The target is the bacterial small ribosomal subunit protein uS4.

Target sequence: MEKKSFDKKNSGNRSTSEQPSTAKRGAKKTSNYGRQLEEKQKVKDMYGMRERQFKRFFGIAIKRREGAPGENLLSLLERRLDNTLYRLKLATTRVQARQNIVHGHVLVNGQKVYSPSFLVSVNDLVALDPKVLEKKLFLENVVDKRLNMGIKVPEWLELDKKERRGRILRLPVRADIQAPIEEHLIVELYSK

Starting minibinder sequence: ETLEEALRKLDDRADNRIAQYLDRNDDDDDGGGDDDDDEDEEYSAKIDRLRAEFDARIRARFAQ

Folding the sequences together gives this model.
């Protein structure tokens, strides 16, 4: 049969009227404070951090002499050893990276580092302890599987797949963090 | 190398030392996030002190 007349169209009575109401319900209910909290929680979940440690990194970020505070914060979080190990594909998750670090399986410049919050610097060498590399089970199930997947490491890092060793070529900048984060909301949240 | 370049490089290394210092002192604190206001002031003062120490060390190297 037909569509009903364009009165129907004219009436587009479908409500799109909707719209007004429905859209308002969704869009207008998110407060500015709520958006700030959501953005903070998103970043905390991404890096696996609890509030106390997150606030400490924020405190460091706002006291840097250069750079926007929100971008400085994300750069510091990306520089964490647990995240760096994950980005190098030397661990399958940040949680696994933390476990390897706290168990003494990770070396920075030839020395064991036990702190997942250790912040890498330019030219640091990050590697797995040779004793761990000699354990074939670990290599077969974790490191070699990740390295053989052909996934590219970020540009601020360099991976030597043969030696299972990474080097920090430069510090990460906001552009290296390819998540849709509105970091200024976090700065605003803590500015009260 | 200039003083300004040394101070810039210092910020990157100081960030790690400050973060590690603050993490070690947490082992003696049983508090949670509910002590935030007092804890925030304490951390801010510690960060300022540590950065000042690092700045002074670099400036002393350039004061010949």
């Amino acid at each position: 049969m037909e569509k009903k007349s364009f009165d129907k169209k004219n009436s587009g009575n479908r409500s799109t009227s909707e719209q007004p109401s429905t859209a308002k319900r969704g869009a207008k209910k998110t407060s500015n404070y709520g958006r700030q909290l959501e953005e903070k929680q998103k970043v905390k979940d991404m890096y696996g951090m609890r509030e106390r440690q997150f606030k400490r990194f924020f405190g460091i970020a706002i006291k840097r002499r250069e750079g926007a505070p929100g971008e400085n914060l994300l750069s510091l979080l990306e520089r964490r050893l647990d995240n760096t190990l994950y980005r190098l594909k030397l661990a399958t998750t940040r949680v696994q990276a933390r476990q390897n670090i706290v168990h003494g399986h990770v070396l920075v410049n030839g020395q064991k580092v036990y702190s997942p919050s250790f912040l890498v610097s330019v030219n640091d060498l990050v590697a797995l302890d040779p004793k761990v590399l000699e354990k074939k089970l670990f290599l077969e199930n974790v490191v070699d599987k990740r390295l053989n997947m052909g996934i590219k490491v970020p540009e601020w890092l360099e991976l030597d797949k043969k030696e299972r060793r990474g080097r920090i070529l430069r510090l990460p900048v906001r552009a290296d963090i390819q998540a849709p984060i509105e970091e200024h909301l976090i700065v605003e949240l803590y500015s009260k | 190398e200039t003083l300004e370049e040394a101070l810039r490089k210092l910020d990157d290394r100081a960030d790690n030392r400050i973060a590690q210092y603050l993490d070690r002192n947490d082992d003696d604190d049983d508090g949670g996030g509910d002590d935030d206001d007092d804890e925030d002031e304490e951390y801010s003062a510690k960060i300022d002190r540590l950065r000042a120490e690092f700045d002074a060390r670099i400036r002393a190297r350039f004061a010949q």

All structures and binding effects described here are predicted by computation, not measured.

## Variant 1: D37E, D40Y, S44E

In the binder's helix 2, D37 has no stable partner, D40 forms a salt bridge with target K55, and S44 hydrogen-bonds to target K63. The variant ranks higher than the start and becomes the running best.

The binder shifts position, with E37 pairing with target R56, Y40 resting against that arginine, and E44 pairing with target K63. Glutamate's reach may suit these basic residues, though no substitution can be credited alone.

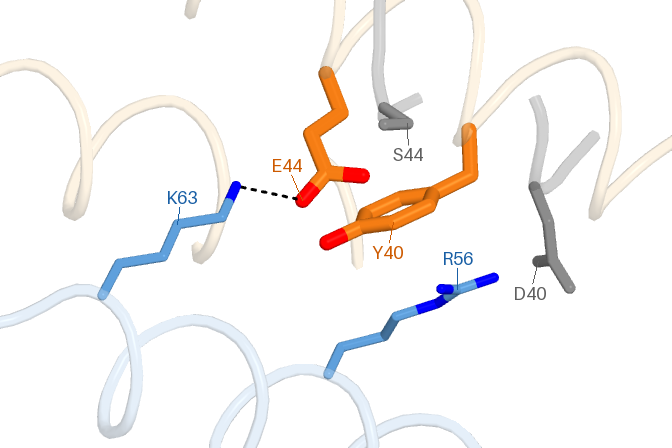
D40Y and S44E near target R56 and K63, with old side chains gray, new ones orange and target residues blue. The close-ups each come from a single predicted structure, whose polar contacts are dashed; the text counts only contacts that most of the models share.

## Variant 2: R8K, Q20P

In helix 1, R8 pairs with target E66, and Q20 lies against target S115 and F118. These substitutions are predicted to be severely damaging.

No reliable binding arrangement emerges. Proline is the likelier cause, since it disrupts helical hydrogen bonding, whereas lysine preserves arginine's charge.

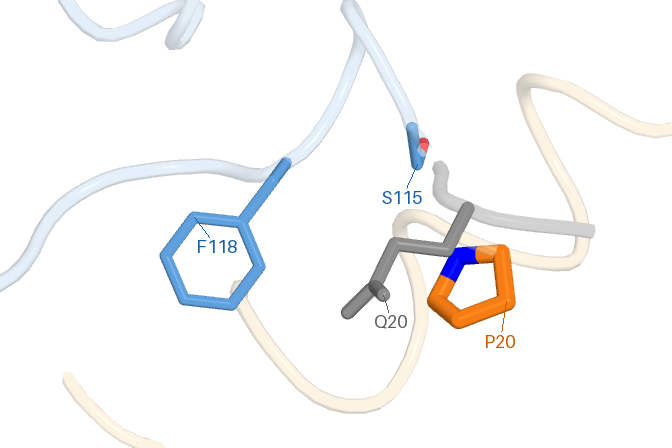
Q20P beside target S115 and F118.

## Variant 3: D23K, N25E, D26H, Y40F

Binder D23 nestles against the target's S115–S117 loop, hydrogen-bonding to target Q53, S115 and S117. N25 grazes target R52, D26 contacts target Q53, and Y40 contacts target R56. This combination ranks far lower.

The binder cannot be placed with confidence. Lysine cannot accept hydrogen bonds as aspartate does, and its positive charge probably suits this basic surface poorly.

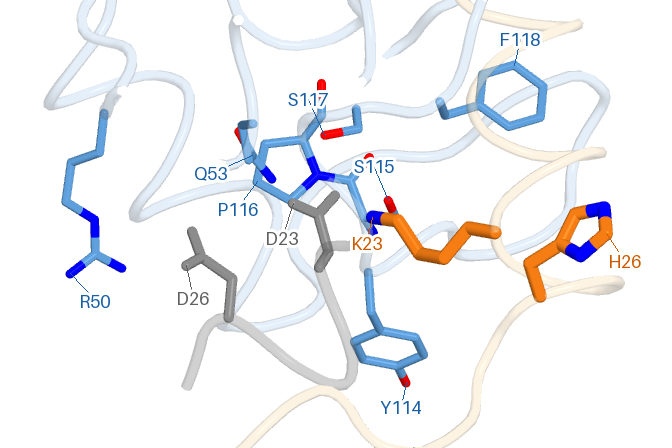
D23K and D26H overlaid on the earlier pose, near target R50, Q53 and Y114–F118.

## Variant 4: D12I, D15E, D36A

All three binder aspartates form salt bridges: D12 with target R64 and R79, D15 with target R64, and D36 with target R52. D15 also touches target I60. The variant ranks lower than the running best.

The binder moves, bringing I12 against target V108, N109, Q111 and F118, and E15 against target F118. A36 only brushes target R52, and binder N16 loses its hydrogen bond to the target L119 backbone. Isoleucine may draw the helix toward a less suitable patch.

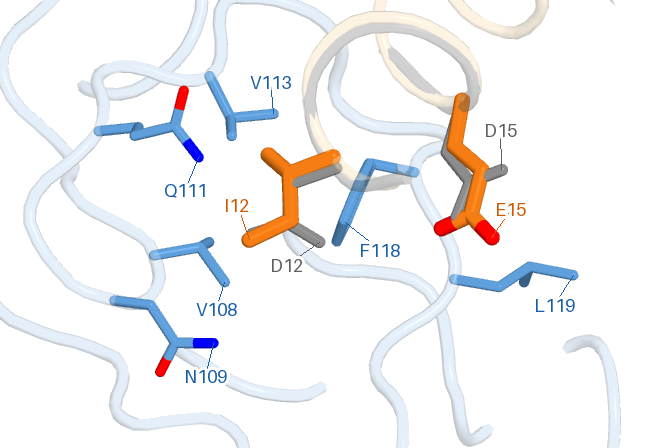
D12I and D15E in the new pose, near target V108, N109, Q111 and F118.

## Variant 5: R8E, N16Q, Q20H, D23G

Binder R8 pairs with target E66, while N16, Q20 and D23 line the target's S115–L119 loop. Replacing all four is predicted to be highly damaging.

The modelled complex is too uncertain to interpret. Glycine removes D23's hydrogen-bonding side chain and may loosen the helix, while E8 could repel target E66.

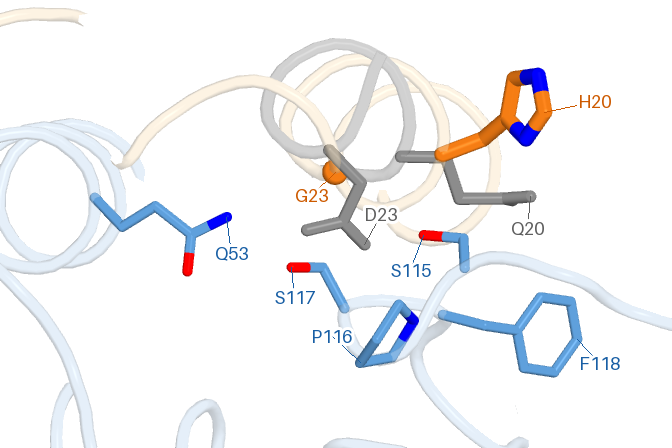
D23G and Q20H overlaid on the earlier pose, near target Q53 and S115–F118.

## Variant 6: D23N, Y40V, E44Q

Binder D23 bonds to target Q53, S115 and S117, Y40 leans on target R56, and E44 pairs with target K63. The result ranks far lower.

No dependable pose is found. The two amides keep roughly the shapes of the acids they replace, suggesting that charge matters, although losing tyrosine may also contribute.

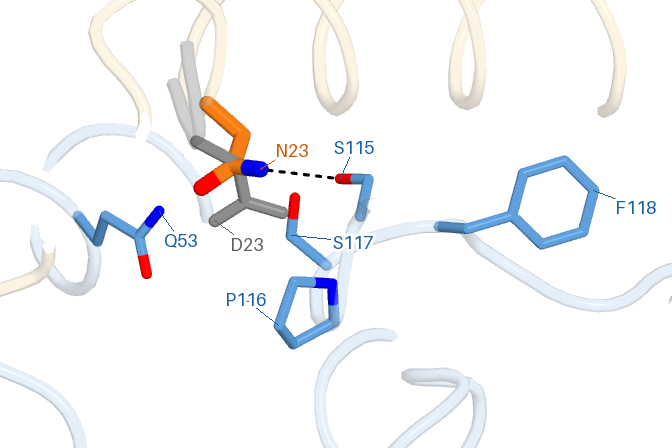
D23N beside target Q53 and S115–F118.

## Variant 7: D15E, Q20V

Binder D15 touches target I60 and pairs with target R64, while Q20 meets target S115 and F118. The pair is predicted to be advantageous and joins the running best.

Both new residues keep those partners, although binder R8 loses its bridge to target E66. Valine may offer the phenylalanine a better nonpolar surface. D15E also appears in variant 4, so its value may depend on its companions.

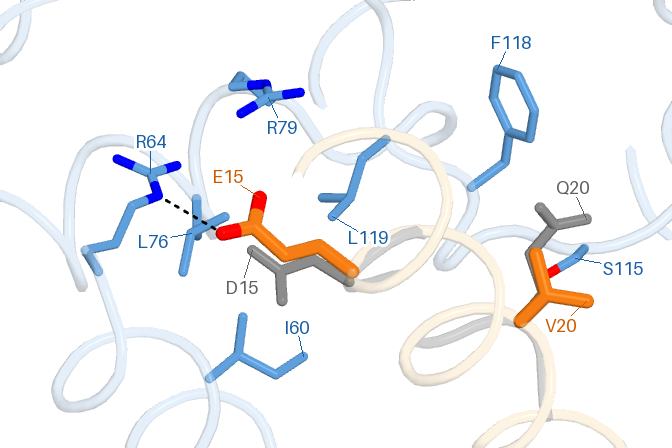
D15E and Q20V with target I60, R64, S115 and F118.

## Variant 8: N16V, L22Y, D29V, E37T

Binder N16 contacts target F118 and L119, hydrogen-bonding to the latter's backbone. L22 sits against target R56 and F57, D29 skims target R50, and E37 pairs with target R56. This set ranks lower.

V16 keeps its neighbors but loses the hydrogen bond, Y22 loses target F57, V29 grazes target R52, and T37 has no lasting contact. These losses probably outweigh a new bridge between binder E15 and target R79.

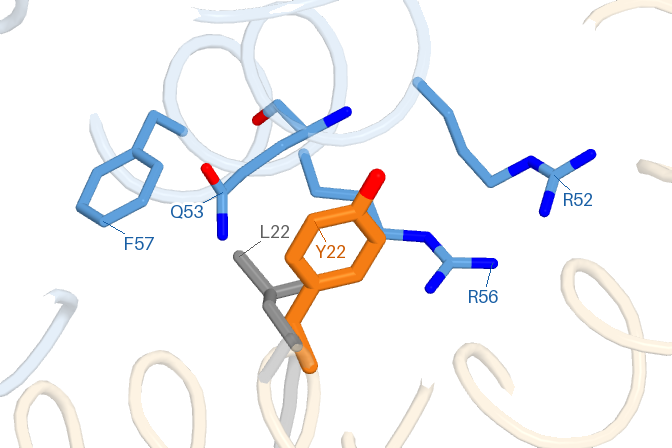
L22Y among target R52, Q53, R56 and F57.

## Variant 9: D12L, D36A, E42A

Binder D12 now only brushes target R79 and S121, D36 pairs with target R52, and E42 has no regular partner. The substitutions are predicted to be tolerated, leaving the rank essentially unchanged, and are not carried forward.

L12 reaches target L171, while neither alanine engages the target. Either these acids contribute little here, or the new nonpolar contact offsets the lost bridge.

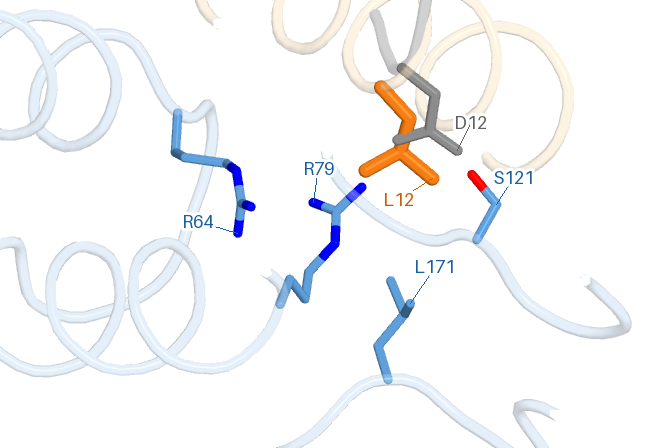
D12L near target R64, R79, S121 and L171.

## Variant 10: D23A, E37K

Binder D23 hydrogen-bonds to target Q53, S115 and S117, and E37 pairs with target R56. With both replaced, the design ranks far lower.

A23 touches target S115 but makes none of those bonds, and K37 has only glancing contact with target R52 and R56. Lost hydrogen bonds and charge repulsion are both plausible causes.

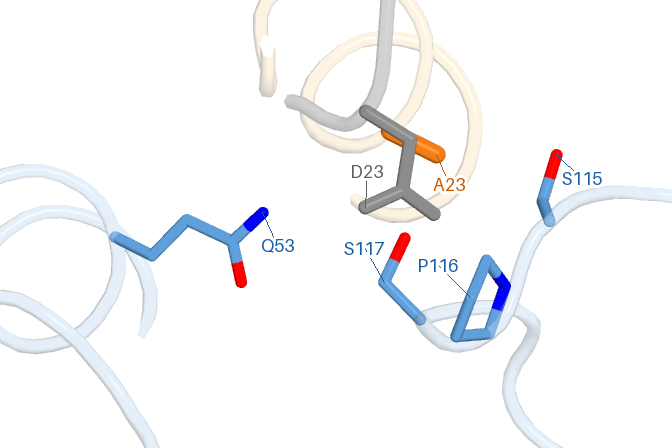
D23A beside target Q53, S115, P116 and S117.

## Variant 11: N16K, D28G, D30E, L50E

Of these binder residues, only N16 consistently meets the target, at F118 and L119. The variant ranks higher and becomes the running best.

In the binder's loop, E30 gains a salt bridge with target R50, while G28 and E50 remain uninvolved. K16 keeps the bond to the target L119 backbone and adds one to target S121, but sits near positively charged target R79. The new bridge may explain the gain, with lysine a possible trade-off.

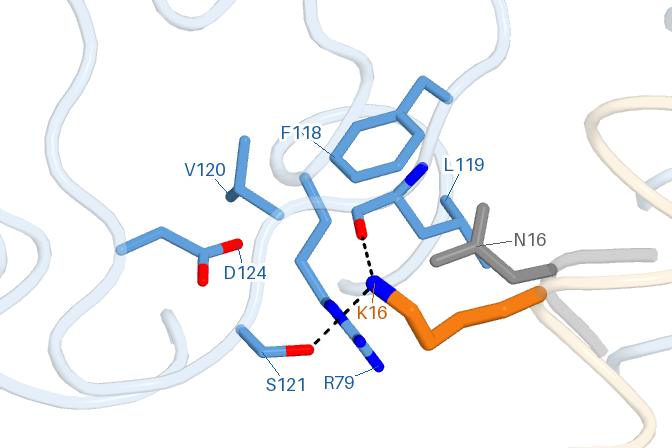
N16K near target R79, F118, L119 and S121.

## Variant 12: D12A, V20A, G31S, R51E

Binder D12 now pairs with target R79, and V20 rests on target S115 and F118. G31 and R51 lightly touch target R52 and K63, respectively. The combination is predicted to be strongly damaging.

With no trustworthy pose, contacts cannot explain the result. Since variant 9 tolerates losing D12, the smaller side chain at position 20 or the charge reversal at 51 may matter more.

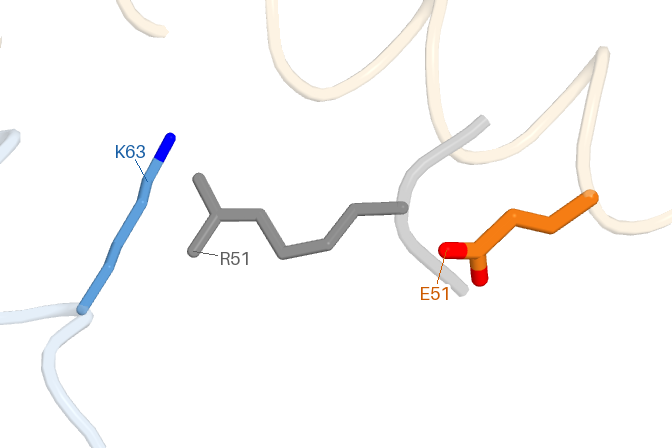
R51E overlaid on the earlier pose, near target K63.

## Variant 13: E15V, L22V, E37Q

Binder E15 lies along target I60 and R64, forming a salt bridge with the latter. L22 contacts target R56 and F57, and E37 pairs with target R56. This variant ranks far lower.

Its placement on the target is unresolved. Two acids that paired with arginines are gone, and the branched valines may also weaken helix 1.

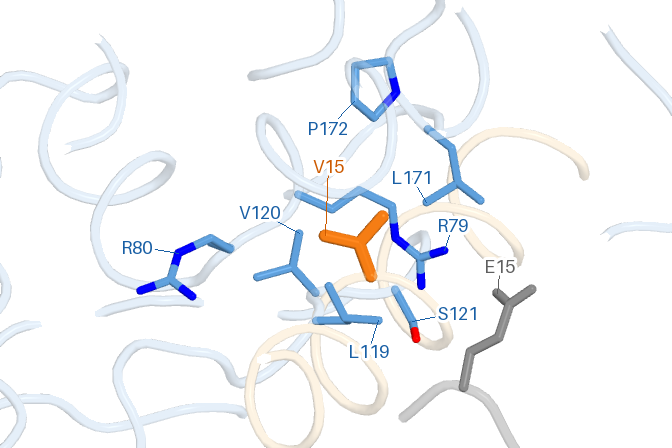
E15V overlaid on the earlier pose, with target R79, R80, L119 and L171.

## Variant 14: K16N, E30D, E37D, E44I

Binder K16 bonds to target L119 and S121, while E30, E37 and E44 pair with target R50, R56 and K63, respectively. Together the substitutions are predicted to be damaging.

N16 recovers its earlier contacts, and D37 bridges target R52 and R56. However, D30 loses target R50 and I44 scarcely meets target K63. Those two missing salt bridges are the likeliest explanation.

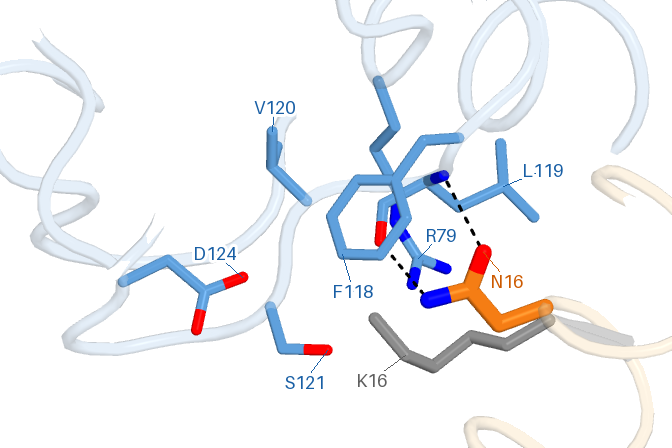
K16N near target R79, F118, L119 and S121.

## Variant 15: E4R, K16N, I18L, E41D

Binder E4 and E41 lack stable partners, I18 touches target I60, and K16 bonds to target L119 and S121, close to target R79. The variant ranks higher, and all four substitutions are kept.

R4 pairs with target E66, D41 pairs with target R56, and L18 stays on target I60. N16 regains target F118 and removes a like-charge encounter, while binder E37 adds a bridge to target R52. Better charge matching probably helps, though K16N's own effect is unclear because variant 14 shares it.

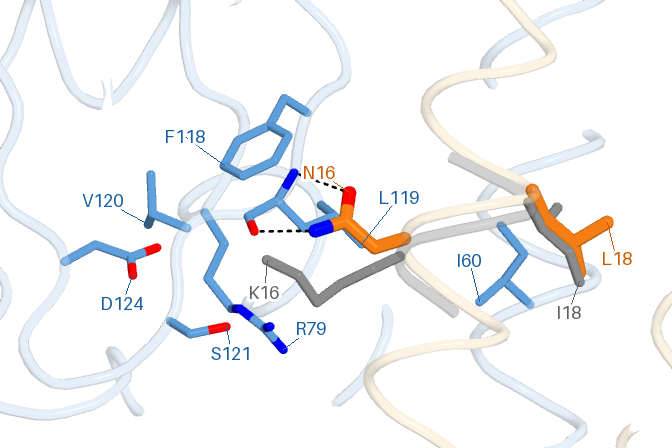
K16N and I18L with target I60, R79, F118 and L119.

## What the predictions favor

Variant 15 is the overall best and ranks far higher than the start, with a confidently predicted interface. It carries E4R, D15E, I18L, Q20V, D28G, D30E, D37E, D40Y, E41D, S44E and L50E.

Final sequence: ETLREALRKLDDRAENRLAVYLDRNDDGDEGGGDDDEDEYDEYEAKIDRERAEFDARIRARFAQ

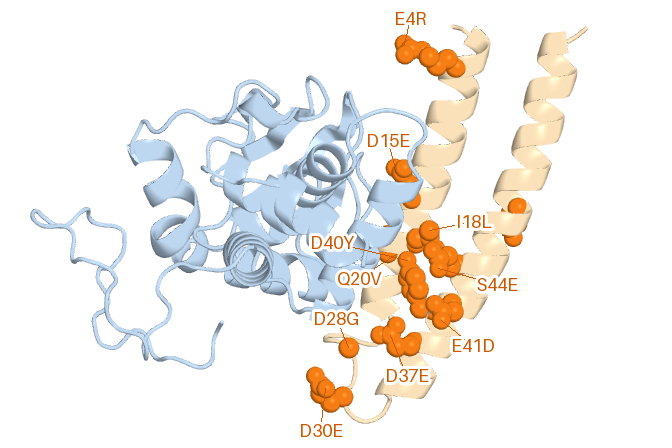
The final complex, with the target pale blue, the binder pale orange and side chains that differ from the start as orange spheres.

Because substitutions come in groups, preferences at single positions are inferences. On binder helix 1, the predictions favor a compact nonpolar face: L18 against target I60, A19 and L22 against target F57, and V20 against target F118. Beside it, binder position 16 suits a polar residue that bonds to the target L119 backbone. Position 23 suits an aspartate bonding to target Q53, S115 and S117, and every variant replacing it ranks far lower.

Around this core, the predictions favor acids that reach the target's basic residues: binder D11 and D55 for target R65, E15 for target R64, E30 for target R50, E37 and D41 for target R56, and E44 and D48 for target K63. Binder Y40 adds an aromatic surface against target R56, and R4 complements acidic target E66.

The modelled results argue against replacing binder D23, putting proline in helix 1, shrinking V20, changing the size of L22, or removing the negative charge at binder positions 15, 37 and 44.